Editing an antibody Fv against a B12-binding domain-containing protein

The target was a B12-binding domain-containing protein from Bacillota: MTREELLKAIITELQKGKIKDFNEHVQEALREQIPATVLLNDAFLVAMQNVADKWSQGKAFIPEVLIAAGCLNSGLD

The starting Fv, numbered sequentially along each chain (H: heavy, L: light, target residues unprefixed), was: VH: QVQLVQSGGGVVQPGRSLKLSCLASGYSFGFYFLNWVKQRPGRGLEWIGRIYPRRGIIHYNQDFKDRFTISRDKSKNTLYLQMNSLRPEDTAVYYCARGLFPMLNDWGQGTLVTVSS VL: DIQMTQSPSTLSASVGDRVTITCKASENIQLALSWYQQKPGKAPKLLIYGATFLRTGVPSRFSGSGSGTDFTLTISSLQPDDFATYYCGQLINPDATFGQGTKVEVK

Every structure and binding effect described here was predicted by computer, not measured.

(1) When H:Pro102Thr/L:Leu31Ile was introduced into the starting design, predicted binding improved. H:Thr102 packed against target Trp55, where the proline had met Leu66. L:Leu31 had only grazed Leu66, whereas the isoleucine lay against Pro63, Glu64 and Ile67, perhaps fitting that helix better. H:Tyr32 and H:Arg98 also gained hydrogen bonds to Asn73. Both edits were carried forward as the running best.

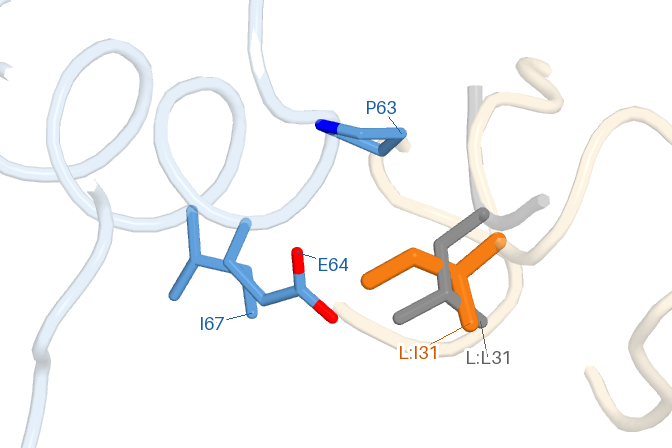
L:Leu31Ile beside target Pro63, Glu64 and Ile67 (blue), with the old side chain (gray) overlaid on the pose of the new one (orange). These views use one predicted model apiece and draw its polar contacts as dashes; the description keeps to bonds found in a majority of the models.

(2) The binder bearing H:Tyr32Trp/H:Tyr52Ser/L:Phe53Val was predicted to stick less well than the running best. H:Trp32 lost the hydrogen bond to Asn73. H:Tyr52 had covered Ala52, Asp53 and Ser56 and hydrogen-bonded to Asp53, and serine was probably too short to reach them. L:Val53 kept the contact with Ile67.

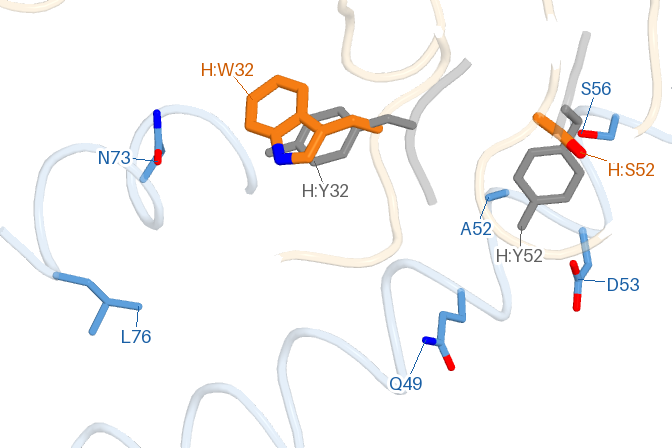
H:Tyr52Ser/H:Tyr32Trp with target Ala52, Asp53, Ser56 and Asn73.

(3) H:Tyr52Glu/L:Leu91Tyr in the binder weakened computed binding. H:Glu52 replaced the tyrosine's packing and hydrogen bonds with a negative charge near Asp53, a likely repulsion. L:Tyr91 traded packing on Leu66 for a hydrogen bond from its backbone to Trp55.

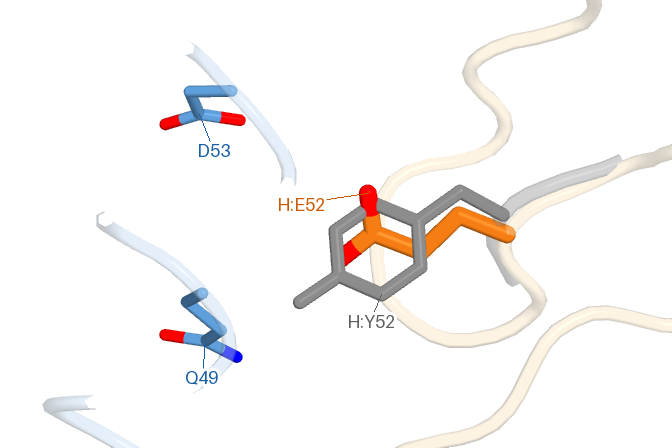
H:Tyr52Glu with target Gln49 and Asp53, the old binder overlaid on the new pose.

(4) The likely effect of H:Phe33Leu/H:Asn105Tyr was weaker binding, as modelled. H:Phe33 had rested on Ala52, Trp55 and Ser56, while the smaller leucine only brushed Trp55. H:Tyr105 packed against Asn73, which the asparagine had hardly reached, but apparently did not compensate.

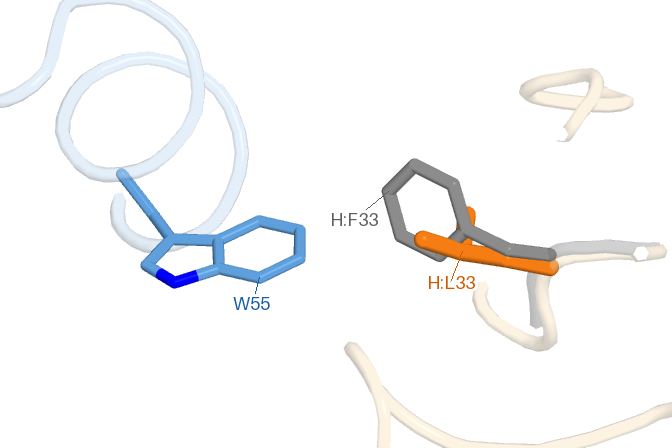
H:Phe33Leu with target Trp55, the old binder overlaid on the new pose.

(5) Of the running best and the H:Tyr52Arg/H:Ile57Val/L:Tyr49Phe variant, the better predicted binder was the running best, by far. The edits removed H:Tyr52's bonds to Asp53, shortened H:Ile57 beside Ser56, and took the hydroxyl off L:Tyr49, which had lain on Ile67 and Gly70. Arginine might seem a natural partner for Asp53, but the variant could not be placed reliably, so its contacts were unknown.

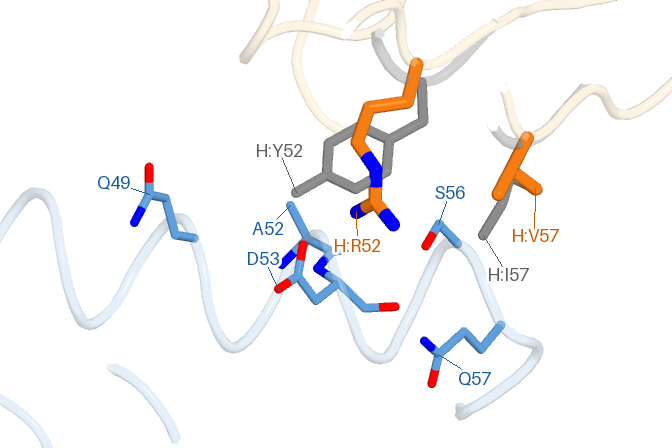
H:Tyr52Arg/H:Ile57Val laid onto the earlier pose, with target Ala52, Asp53, Ser56 and Gln57.

(6) The computed verdict on L:Gln30Trp/L:Ala32Trp was greatly reduced binding. L:Gln30 had packed against Pro63, and L:Ala32 had skimmed Pro63 and Leu66. No trustworthy pose emerged, so crowding by the bulky rings was only a plausible explanation.

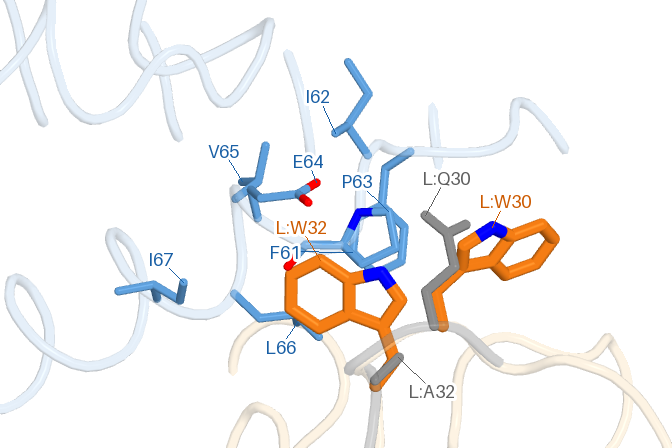
L:Gln30Trp/L:Ala32Trp laid onto the earlier pose, with target Phe61 through Ile67.

(7) When H:Arg54Lys/H:Arg55Asn/H:Phe101Leu was introduced into the running best, predicted binding improved. H:Lys54 kept its salt bridge to Asp53, while H:Asn55 exchanged its own for a hydrogen bond to Ser56, suggesting that one positive charge there was enough. H:Leu101 let go of Met48 but held the rest of the hydrophobic patch: Val51, Ala52, Trp55, Phe61 and Leu66. Target Gln49 gained hydrogen bonds with H:Tyr52 and the H:Gly30 backbone. All three edits were kept.

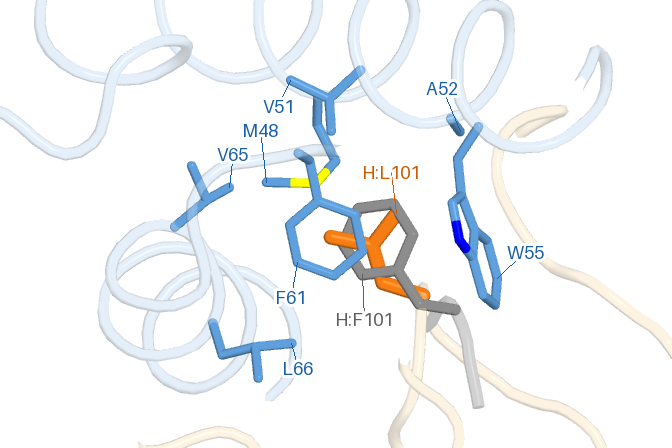
H:Phe101Leu with target Met48, Val51, Trp55, Phe61 and Leu66.

(8) The binder bearing H:Arg50Trp/L:Ile31Trp was predicted to stick far worse than the running best. H:Trp50 met Ser56 instead of Trp55, and L:Trp31 retained Glu64 but lost Pro63 and Ile67. Both rings thus missed hydrophobic partners, possibly because they were too bulky to settle there.

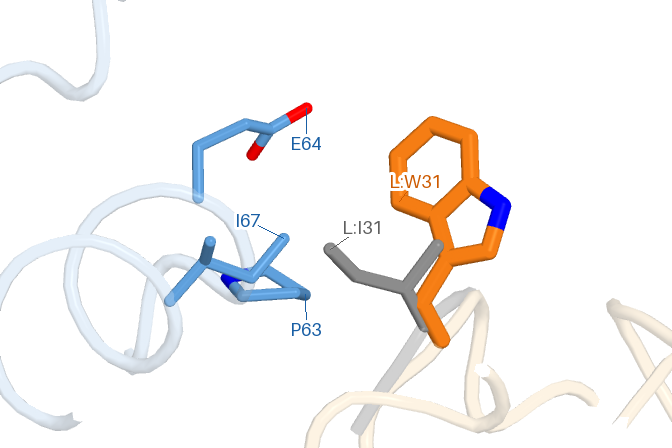
L:Ile31Trp with target Pro63, Glu64 and Ile67.

(9) H:Phe31Leu/H:Arg98Leu weakened modelled binding. H:Leu31 still met Leu45, Met48 and Gln49 but not Leu76, and nearby H:Phe29 came off Leu45 and Leu76. H:Arg98 had lightly touched Asn73 and Asp77, whereas leucine made no lasting contact and offered no charge to complement the aspartate.

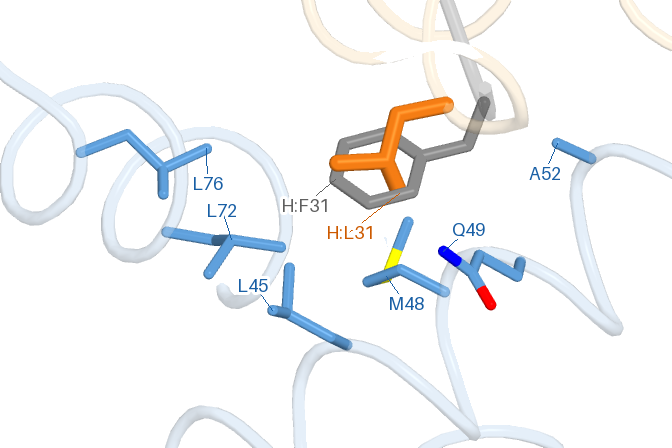
H:Phe31Leu with target Leu45, Met48, Gln49 and Leu76.

(10) The expected effect of H:Phe31Tyr/H:Leu101Phe was much weaker binding. H:Tyr31 lost Leu76, as did H:Phe29, and the hydrogen bonds to Gln49 disappeared. H:Phe101 kept the leucine's partners and regained Met48. These modest changes did not fully explain so large a drop.

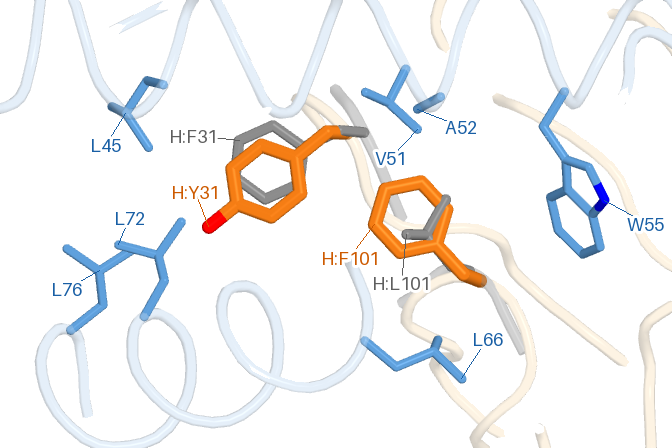
H:Leu101Phe/H:Phe31Tyr with target Leu45, Val51, Trp55, Leu66 and Leu76.

(11) Between the running best and the H:Asn55Trp/L:Tyr49Phe variant, the prediction strongly favored the running best. H:Asn55 had hydrogen-bonded to Ser56, and L:Tyr49 had covered Leu66, Ile67 and Gly70. As in variant 5, which shared L:Tyr49Phe, no dependable pose was found. The hydroxyl may have mattered, but its removal was never tested alone.

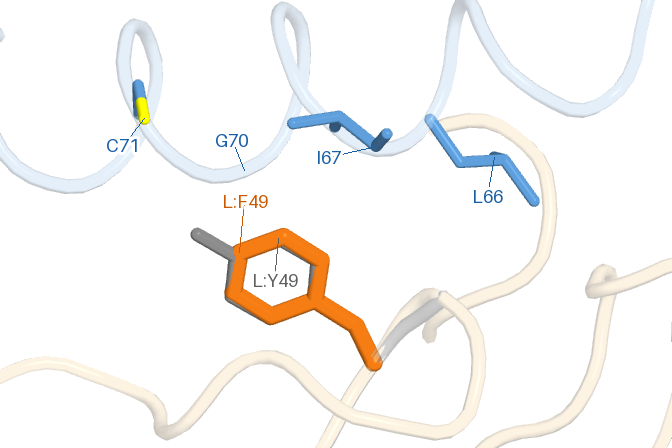
L:Tyr49Phe laid onto the earlier pose, with target Leu66, Ile67, Gly70 and Cys71.

(12) The predicted verdict on H:Phe33Val/L:Ile31Gly was sharply reduced binding. The edits stripped away the ring on Ala52, Trp55 and Ser56 and the side chain on Pro63, Glu64 and Ile67. The variant's placement was uncertain, but losing packing on both chains was a likely cause.

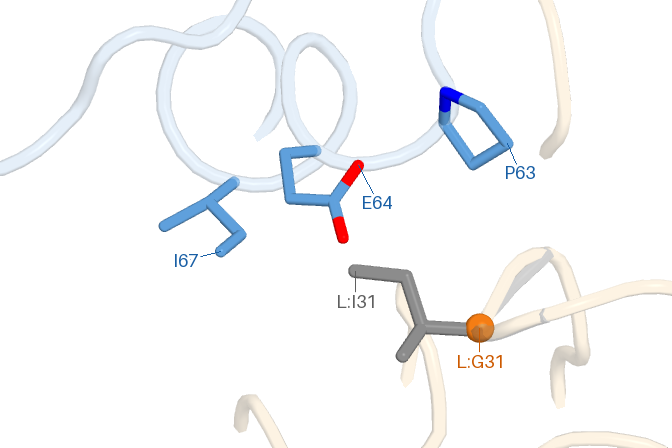
L:Ile31Gly laid onto the earlier pose, with target Pro63, Glu64 and Ile67.

(13) When H:Phe31Ile/H:Asn105Leu was introduced into the running best, computed binding improved. H:Ile31 held Leu45, Met48 and Gln49 without Leu76, and H:Leu105, like the asparagine, only grazed Asn73. H:Leu101 picked up Met48, while the hydrogen bonds to Gln49 were lost. H:Leu31 and H:Tyr31 had met the same residues in losing variants, so the contacts did not clearly explain the gain. Both edits were kept.

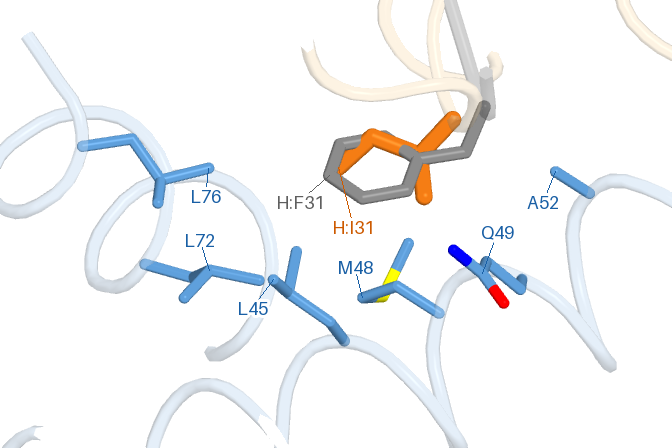
H:Phe31Ile with target Leu45, Met48, Gln49 and Leu76.

(14) The binder bearing L:Gln30Asp/L:Ile92Tyr was predicted to stick about as well as the running best. L:Ile92 had scarcely reached Trp55, whereas tyrosine packed against Phe61 and Pro63 and hydrogen-bonded to the Phe61 backbone. L:Asp30 stayed on Pro63 but brought a negative charge near Glu64, perhaps cancelling that gain. Neither edit was kept.

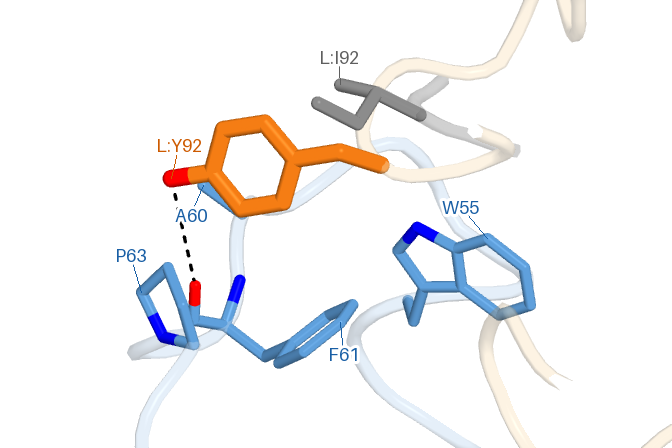
L:Ile92Tyr with target Trp55, Ala60, Phe61 and Pro63.

(15) H:Phe29Lys/H:Leu101Phe/L:Gly50Phe greatly weakened predicted binding. H:Lys29 left Leu45 and Leu76 and merely brushed Asn73. H:Phe101 exchanged Val51, Phe61 and Leu66 for Ala52 and Ile62, and L:Phe50 reached Ile67 and Ala68, where glycine had no steady partner. The pose shifted, possibly to fit the added rings, and the H:Tyr32 hydrogen bond to Asn73 and the H:Arg98 salt bridge to Asp77 were lost.

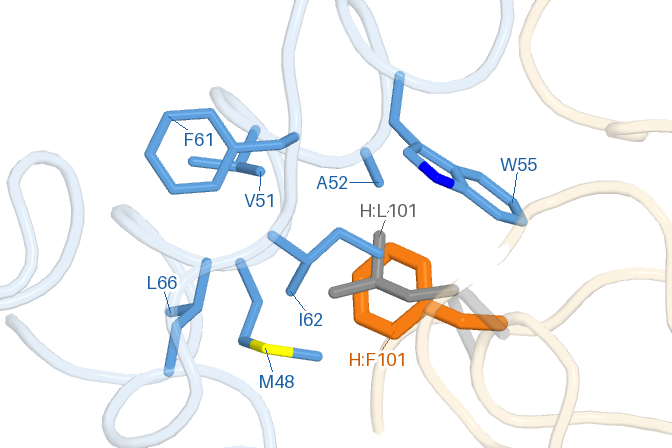
H:Leu101Phe with target Met48, Trp55, Phe61, Ile62 and Leu66.

(16) The expected effect of H:Phe29Gln/L:Arg55Gln was weaker binding. H:Gln29 kept Leu45 but lost Leu76, suggesting again that a polar side chain suited these leucines poorly. L:Gln55 gave up the arginine's faint contact with Asp77, and heavy-chain packing on Met48, Phe61 and Leu66 also thinned.

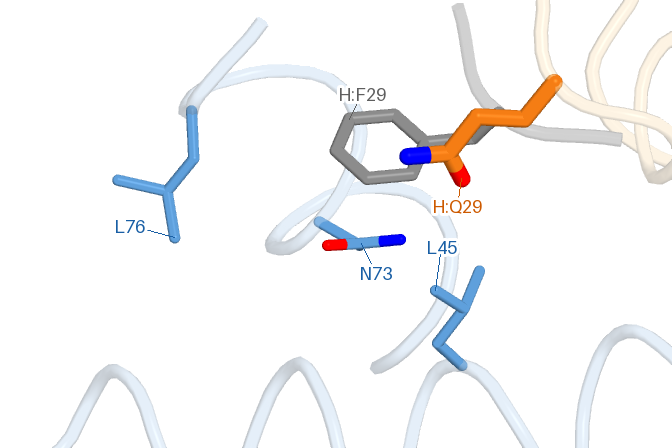
H:Phe29Gln with target Leu45, Asn73 and Leu76.

The overall best was variant 13, which also carried the edits of variants 1 and 7. It was predicted to bind far better than the start, with moderate confidence in its modelled interface.

Its sequence was: VH: QVQLVQSGGGVVQPGRSLKLSCLASGYSFGIYFLNWVKQRPGRGLEWIGRIYPKNGIIHYNQDFKDRFTISRDKSKNTLYLQMNSLRPEDTAVYYCARGLLTMLLDWGQGTLVTVSS VL: DIQMTQSPSTLSASVGDRVTITCKASENIQIALSWYQQKPGKAPKLLIYGATFLRTGVPSRFSGSGSGTDFTLTISSLQPDDFATYYCGQLINPDATFGQGTKVEVK

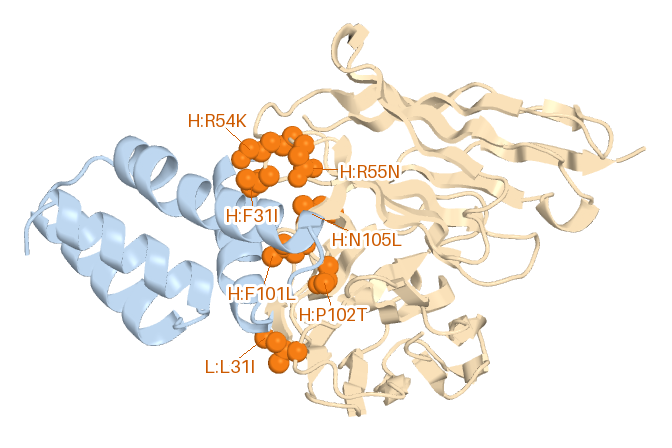
The whole final complex, with the target pale blue, the binder pale orange and side chains that differ from the start as orange spheres.

Edits always came in groups, so the preferences at single positions remained inferences. The predictions favored medium-sized hydrophobic side chains on the target's nonpolar patches: H:Leu101 against Met48, Val51, Trp55, Phe61 and Leu66, supported by H:Thr102; H:Ile31 against Leu45 and Met48; and L:Ile31 against Pro63 and Ile67. They favored keeping aromatic rings at H:Phe29 for Leu45 and Leu76, H:Phe33 for Trp55, H:Tyr52 for Asp53 and its neighbors, and L:Tyr49 for Leu66 and Gly70.

For the polar residues, the favored design paired positive H:Lys54 and H:Arg98 with Asp53 and Asp77, and hydrogen-bonding H:Asn55 and H:Tyr32 with Ser56 and Asn73. The predictions argued against an acid beside Asp53, smaller side chains at H:33 or H:52, polar ones at H:29, a return to phenylalanine at H:101, and tryptophan at H:50, H:55 or L:30 through L:32.